Designing a nanobody against a bacterial secondary thiamine-phosphate synthase

The target is a bacterial secondary thiamine-phosphate synthase enzyme, or possibly one domain of it. The binder, a nanobody of 117 residues, sits against one face of a helix and the loops and strands beside it.

Target sequence: MDVIEVSSQRRRQLVDVTTFIQEAVAASGVTDGICHVAVPHTTAAVLLNENADPAVGEDILNALTAVLPTISWRHSEGNSDAHFLSTLVGHSVAVPISTSELSLGRWQAVYLLELDGPRRREIWVTCLRA

Starting nanobody: QVQLVESGGGLVQPGGSLRLSCAASRSLDNVYIAGWYRQAPGKERESVASHFSSRPTAYADSVKGRFTISRDNAKNTVYLQMNSLKPEDTAVYYCTTYEYGKKPGSWGQGTQVTVSS

Co-folded model of the target and the binder:
Amino acid sequence: MDVIEVSSQRRRQLVDVTTFIQEAVAASGVTDGICHVAVPHTTAAVLLNENADPAVGEDILNALTAVLPTISWRHSEGNSDAHFLSTLVGHSVAVPISTSELSLGRWQAVYLLELDGPRRREIWVTCLRA
Amino acid sequence: QVQLVESGGGLVQPGGSLRLSCAASRSLDNVYIAGWYRQAPGKERESVASHFSSRPTAYADSVKGRFTISRDNAKNTVYLQMNSLKPEDTAVYYCTTYEYGKKPGSWGQGTQVTVSS
Repeated sequence: MDVIEVSSQRRRQLVDVTTFIQEAVAASGVTDGICHVAVPHTTAAVLLNENADPAVGEDILNALTAVLPTISWRHSEGNSDAHFLSTLVGHSVAVPISTSELSLGRWQAVYLLELDGPRRREIWVTCLRA
Repeated sequence: QVQLVESGGGLVQPGGSLRLSCAASRSLDNVYIAGWYRQAPGKERESVASHFSSRPTAYADSVKGRFTISRDNAKNTVYLQMNSLKPEDTAVYYCTTYEYGKKPGSWGQGTQVTVSS
């Protein structure tokens, strides 16, 4: 398992981590297999989405804000929205490895979704041989 | 598409040295991975050495202490210094680069290294 540190700059942010993950894949020596990417945090998430049009990321963040329920949150730290959104999005993805490279679609990137930043976050990368 | 041309391969005796060069057709400033792979007849392609922008250089266990990867951005060239060569190092060696914002990575045509008495 490989550990990557990434810093976020805003409360809610999509941080493109694709190059860090590709470096971890290359360092692993796995030519064909599966790359598992996990975020060991309760207020951040990981996802695959477009990195061609920056409006897509802006729309995702705005939509995540808009789906927040109007309820009485009981968590004393005041970041229940981040806990809720991280649960909805999820904390891991699996990406195939082929020819020593992440197998991503033309427009796909791997994102850390920061939901309670700015913070220093970990991303856990495990490469498994096929 | 960046072009990669390897050179410096050849026939060498066990215990000898070779320096492989990989000339890139454009600047390496946008390259975050530069690496060397090798493939022997009947074997799977394997990573030999990789230079990264945001992590330490990695080497295969079979070559640690004998091989050194380096890059010279002024010359747009990646090198592999191979010392204490063994018959097991006989393979075609490929240079690879990965550029920010581009997929897939680029590969050279390869250069043959033969270690034989």

Numbering runs sequentially along each chain and follows no antibody scheme. The site covers the target's helix from Thr18 to Ala27 and the loop after it, Asp2 on a strand, and much of the stretch from Thr99 to Gln108. The nanobody meets it with its three binding loops, CDR1 to CDR3, and some framework. All structures and binding effects here are computed predictions, and none is a laboratory measurement. Each round makes one mutation in the current lead, the best design so far.

1. Binder Phe52, in CDR2, rests on Glu23, Ala26 and Ala27 of the target helix. Say we engineer F52K: is the prediction a gain, a loss or no real change in binding? A large loss, so the starting design remains the lead. The variant has no reliably modelled pose. A charged, flexible lysine probably makes a poor cover for the alanine methyl groups beneath the ring.

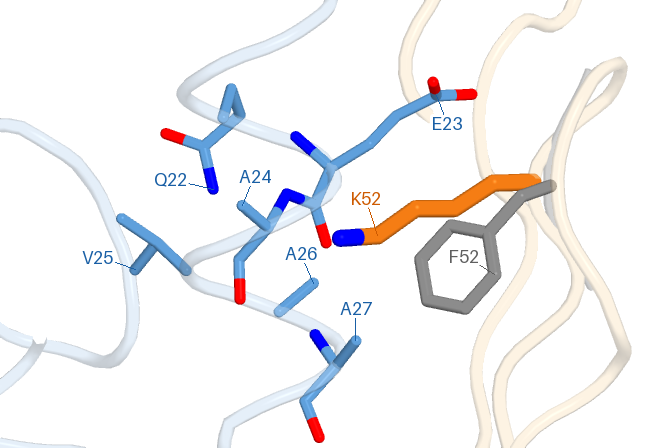
F52K laid onto the earlier design's pose, with the old side chain gray, the new one orange and target residues Gln22 to Ala27 blue. These views use one predicted model apiece and draw its polar contacts as dashes; the text goes by what most predictions agree on, which may be fewer bonds.

2. Binder Tyr100, in CDR3, lies against target Thr19. Does Y100G damage the interface? Yes, predicted binding suffers badly. Glycine makes no lasting contact, binder Arg55 leaves target Ala27, and binder Lys103 loses its hydrogen bond to the backbone of target Gln108. Besides removing the ring, glycine may loosen the whole loop.

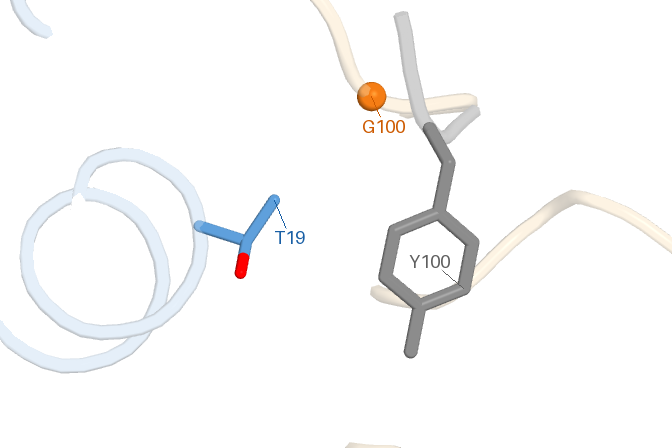
Y100G beside target Thr19.

3. Binder Tyr98, in CDR3, contacts target Gln22 and Glu101. Compare Y98F with the current lead: which is expected to bind more tightly? The Y98F variant, which becomes the lead. Phenylalanine keeps the same partners, and binder Lys103 adds a hydrogen bond to the backbone of target Arg106. Dropping the hydroxyl may spare the cost of burying a polar group or let the loop settle.

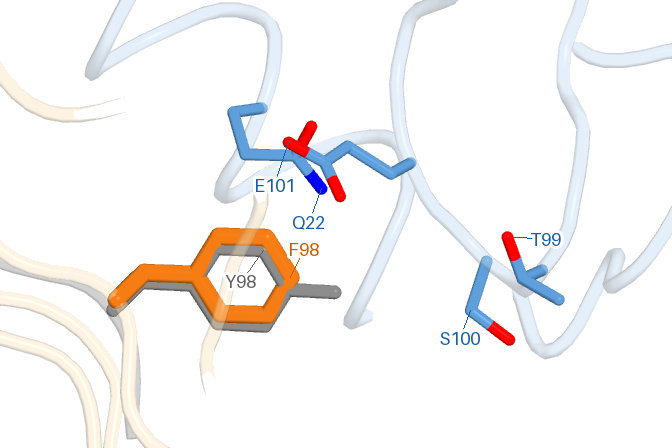
Y98F with target Gln22 and Thr99 to Glu101.

4. The binder's new Phe98 sits against target Gln22 and Glu101. Should F98Q be considered a gain-of-binding variant? No, it is predicted to lose heavily, and Phe98 stays. The nanobody can no longer be placed with confidence. Glutamine probably lacks the broad, rigid surface that a ring offers these side chains.

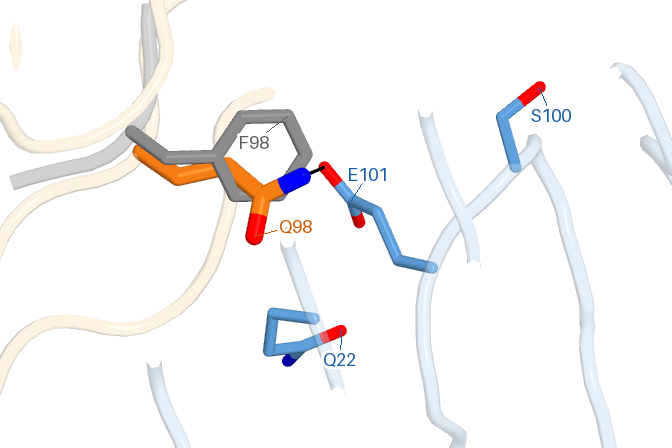
F98Q with target Gln22, Ser100 and Glu101.

5. Binder Arg55, in CDR2, forms a salt bridge with target Asp2 and lies along target Glu23, Ala24 and Ala27. Suppose we introduce R55N: does modelled binding rise, fall or hold? It falls sharply, and no dependable pose emerges. Asparagine is short and neutral, so it presumably can neither pair with the acid nor stretch across the helix.

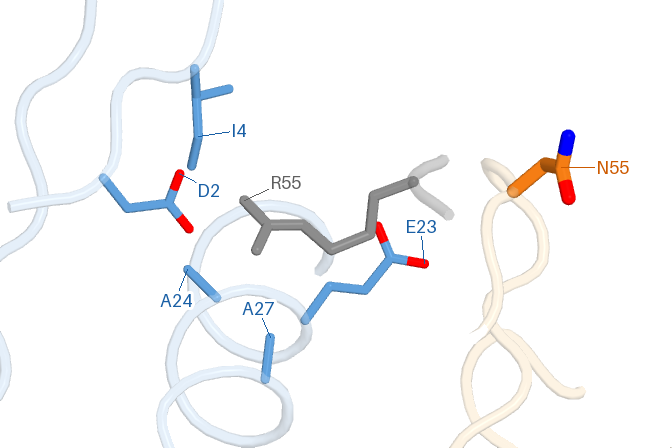
R55N laid onto the earlier design's pose, near target Asp2, Glu23, Ala24 and Ala27.

6. Binder Ser54, in CDR2, touches target Phe20 and hydrogen-bonds to target Glu23 through both backbone and side chain. Would S54K harm the interface? Yes, computed binding is far weaker. The pose moves, lysine keeps only the Phe20 contact, and binder Arg55 leaves target Ala24. A positive charge near Glu23 apparently cannot replace the close hydrogen bonding of a small serine.

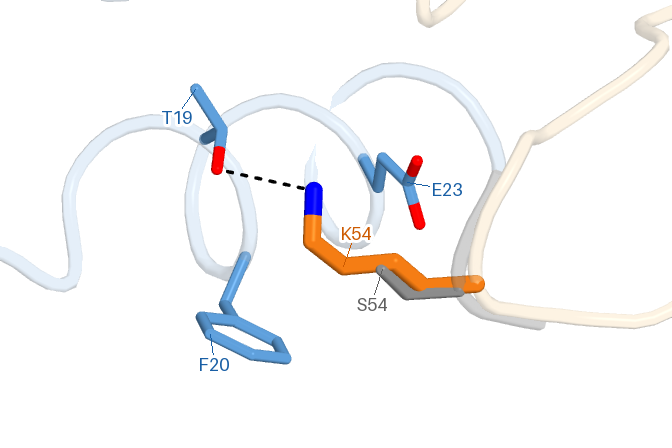
S54K with target Thr19, Phe20 and Glu23.

7. Binder Lys103, in CDR3, leans on target Leu104 and hydrogen-bonds to the target backbone at Arg106 and Gln108. Between K103R and the current lead, which has the stronger predicted binding? K103R does, and it is carried forward. Arginine keeps those contacts and also bonds to the backbone of target Gly105. Elsewhere, binder Ile33 regains a starting contact with target Ala26, and binder Tyr37 hydrogen-bonds to target Ser100. The wide guanidinium group likely reaches more backbone carbonyls than lysine's amine can.

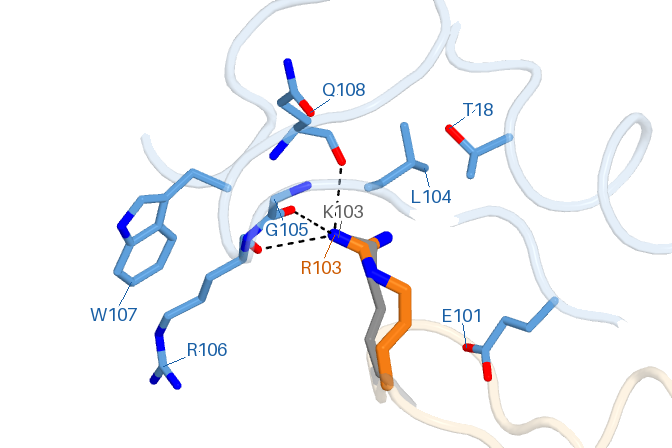
K103R with target Leu104 to Gln108.

8. Binder Ile33, in CDR1, nestles against target Gln22, Glu23 and Ala26. Does I33V count as a gain in binding? No, it is a predicted loss. Valine retains only Glu23. Being one carbon smaller, it seems unable to span this part of the helix.

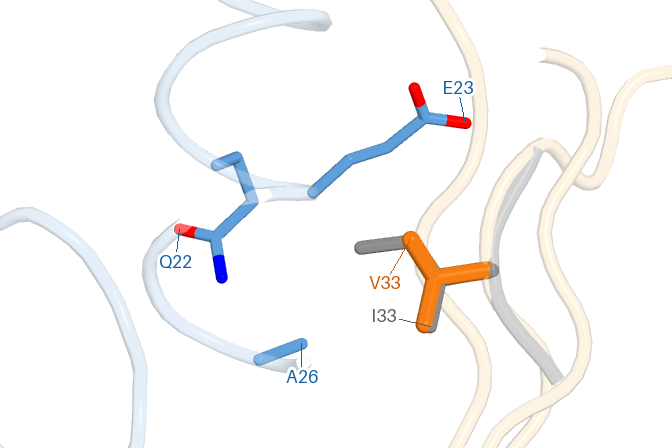
I33V with target Gln22, Glu23 and Ala26.

9. Binder Arg103 contacts target Leu104 and bonds to the target backbone at Gly105, Arg106 and Gln108. Say we make R103Q: gain, loss or no real change? A loss of modelled binding, so arginine stays. Glutamine merely grazes target Glu101 and Leu104, and the hydrogen bonds disappear. This loop appears to prefer a long, positively charged donor.

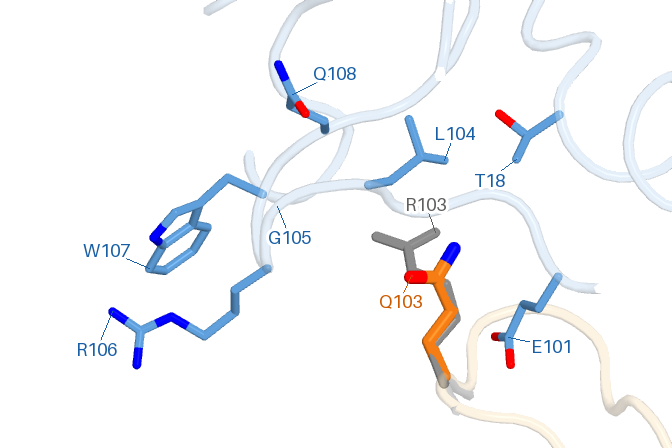
R103Q with target Glu101 and Leu104 to Gln108.

10. Binder Tyr32, in CDR1, covers target Thr19, Gln22 and Glu23. Is Y32L damaging to the interface? Yes, binding is expected to suffer greatly. The variant's placement is too uncertain to show contacts, but leucine may be too small and the wrong shape to replace a flat ring lying across a helical turn.

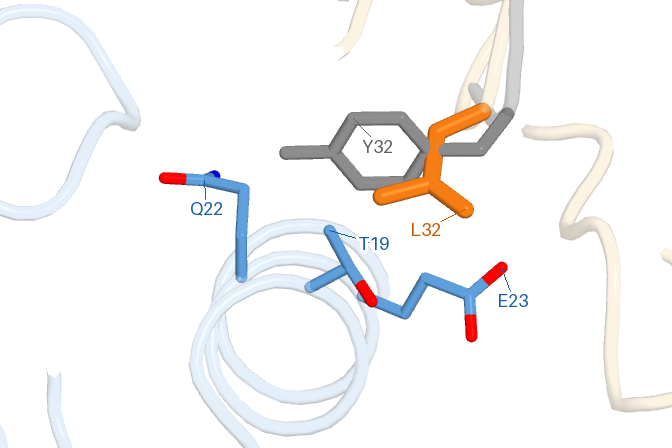
Y32L laid onto the earlier design's pose, beside target Thr19, Gln22 and Glu23.

11. Binder Phe52 lies over target Glu23, Ala26 and Ala27. Set F52L against the current lead: which binds more tightly in the prediction? The lead, by a wide margin. Leucine keeps Glu23 and Ala27 but misses Ala26. Binder Arg55, Arg103 and Gly105 also lose their respective contacts with target Ala27, Leu104 and Glu101. Since lysine also fares badly here, the ring's size and shape probably help seat the whole nanobody.

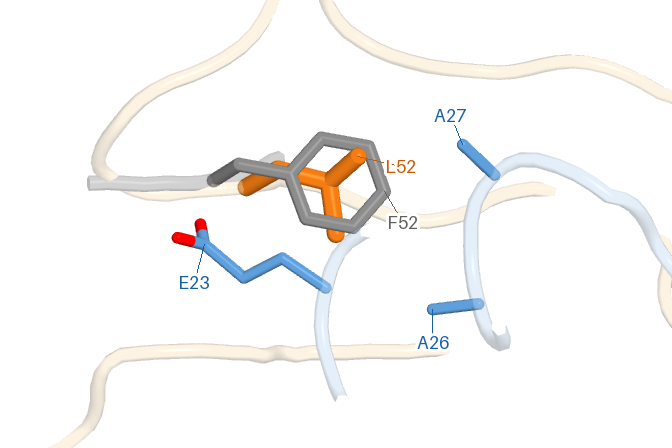
F52L with target Glu23, Ala26 and Ala27.

12. Binder Gly105, in CDR3, hydrogen-bonds through its backbone to target Glu101. Should G105S be classed as improving binding? No, computed binding drops steeply. Serine holds no stable contact, binder Tyr37 loses its bond to target Ser100, and binder Arg103 lets go of target Leu104 and Gln108. A new hydrogen bond from binder Ser53 to target Glu23 and closer contact between binder Pro104 and target Glu101 do not compensate. The loop may need glycine's small size or backbone freedom.

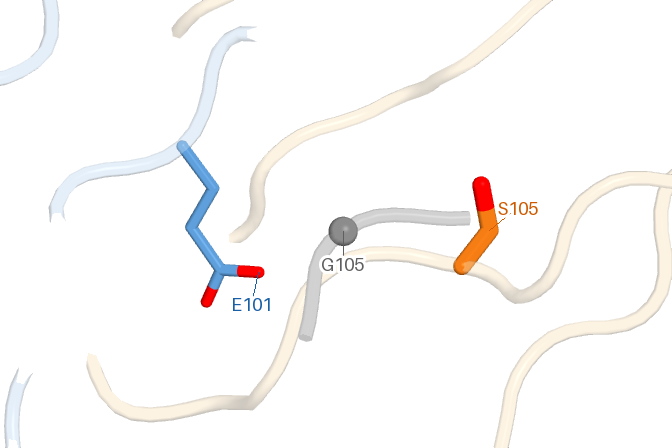
G105S beside target Glu101.

13. Binder Pro104, in CDR3, only brushes target Glu101. If we build in P104D, does predicted binding improve, decline or stay level? It declines greatly. Aspartate puts a negative charge beside Glu101. Binder Trp107 gains a hydrogen bond to that glutamate, but binder Ile33, Tyr37 and Arg103 lose interactions with target Ala26, Ser100 and Gly105, respectively. Repulsion is a likely cause, perhaps compounded by the loss of proline's stiffness.

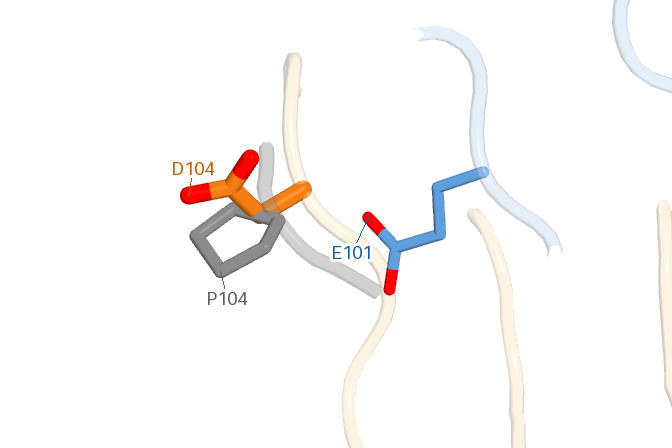
P104D beside target Glu101.

14. Binder Ser50, in CDR2, makes only glancing contact with target Ala26. Does S50N hurt the interface? No, it is predicted to benefit binding, and it joins the lead. Asparagine is still scarcely in touch with Ala26, while the binder's framework Tyr37 gains contact with target Thr31. The residue's own contacts do not explain the gain, which may be indirect.

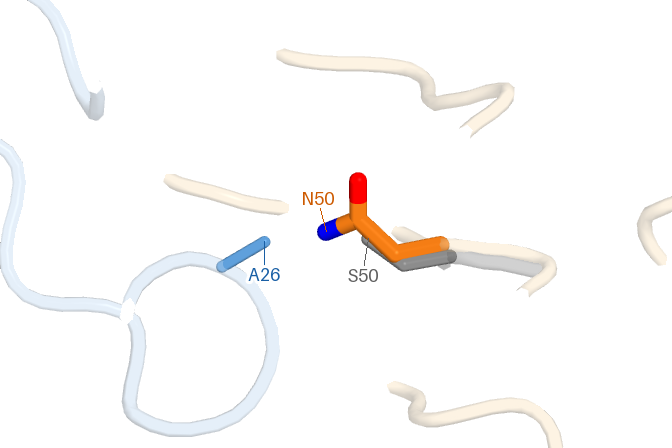
S50N beside target Ala26.

15. Binder Phe98 meets target Gln22 and Glu101. Compare F98H with the current lead: which is modelled to bind more tightly? Neither, as they look about equivalent, and Phe98 is retained. Histidine keeps Gln22 but not Glu101, and binder Tyr37 slips off target Thr31. Taken with tyrosine and glutamine, this suggests that a compact aromatic ring matters more here than strict hydrophobicity.

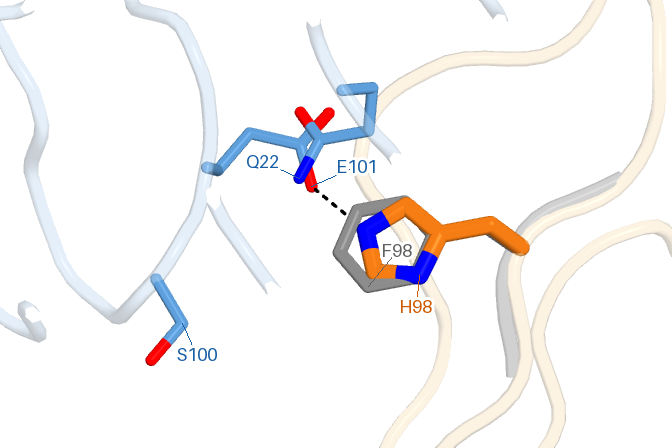
F98H with target Gln22, Ser100 and Glu101.

16. Binder Ile33 touches target Gln22, Glu23 and Ala26. Is I33L a gain-of-binding mutation? No, predicted binding weakens. Leucine reaches only Ala26, and binder Tyr37 loses target Thr31. Leucine matches isoleucine's size and valine its branching, so the fit seems to require both features.

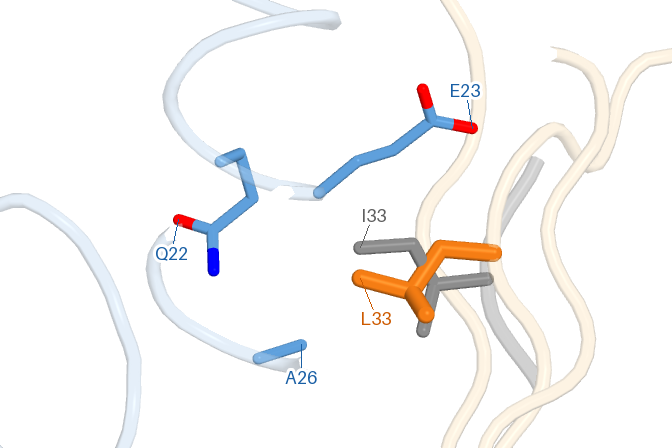
I33L with target Gln22, Glu23 and Ala26.

17. Binder Tyr32 still lies across target Thr19, Gln22 and Glu23. Say we repeat Y32L now that the lead carries Asn50: gain, loss or no real change? A large predicted loss, again without a trustworthy pose. Asn50 apparently does not offset the missing tyrosine.

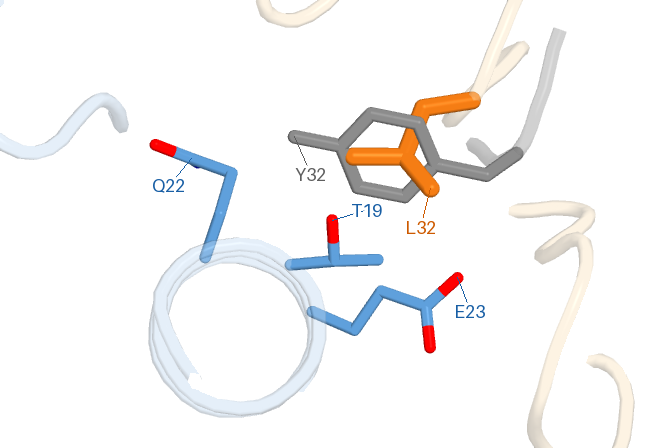
Y32L with target Thr19, Gln22 and Glu23.

The best design overall is the lead from round 14, carrying S50N, Y98F and K103R. Its predicted binding is far better than that of the starting nanobody, and its interface is modelled with confidence.

Final nanobody: QVQLVESGGGLVQPGGSLRLSCAASRSLDNVYIAGWYRQAPGKERESVANHFSSRPTAYADSVKGRFTISRDNAKNTVYLQMNSLKPEDTAVYYCTTFEYGKRPGSWGQGTQVTVSS

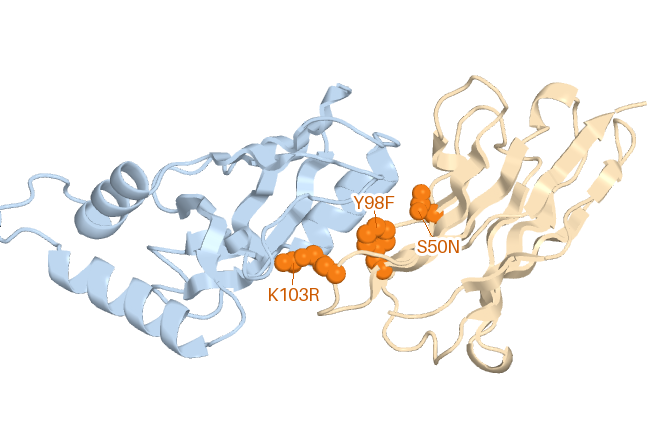
The whole final complex, with the target pale blue, the binder pale orange and the side chains changed by S50N, Y98F and K103R as orange spheres.

Along the target helix, the predictions favor closely fitted side chains. Binder Tyr32, Phe52 and Tyr100 lay rings over the surface from target Thr19 to Ala27, and binder Ile33 fits better than its near relatives. Binder position 98 suits phenylalanine or histidine against target Gln22. Asparagine is preferred to serine at binder position 50, for unclear reasons.

Among polar contacts, the predictions favor a small serine at binder position 54 for target Glu23, arginine at 55 for target Asp2, and arginine at 103 for the target backbone at Gly105, Arg106 and Gln108. They also favor keeping the binder's Pro104 and Gly105 beside target Glu101. They weigh against replacing the interface rings with nonaromatic residues, trading the arginines for shorter neutral amides, enlarging binder Ser54 or Gly105, and placing an acid next to target Glu101.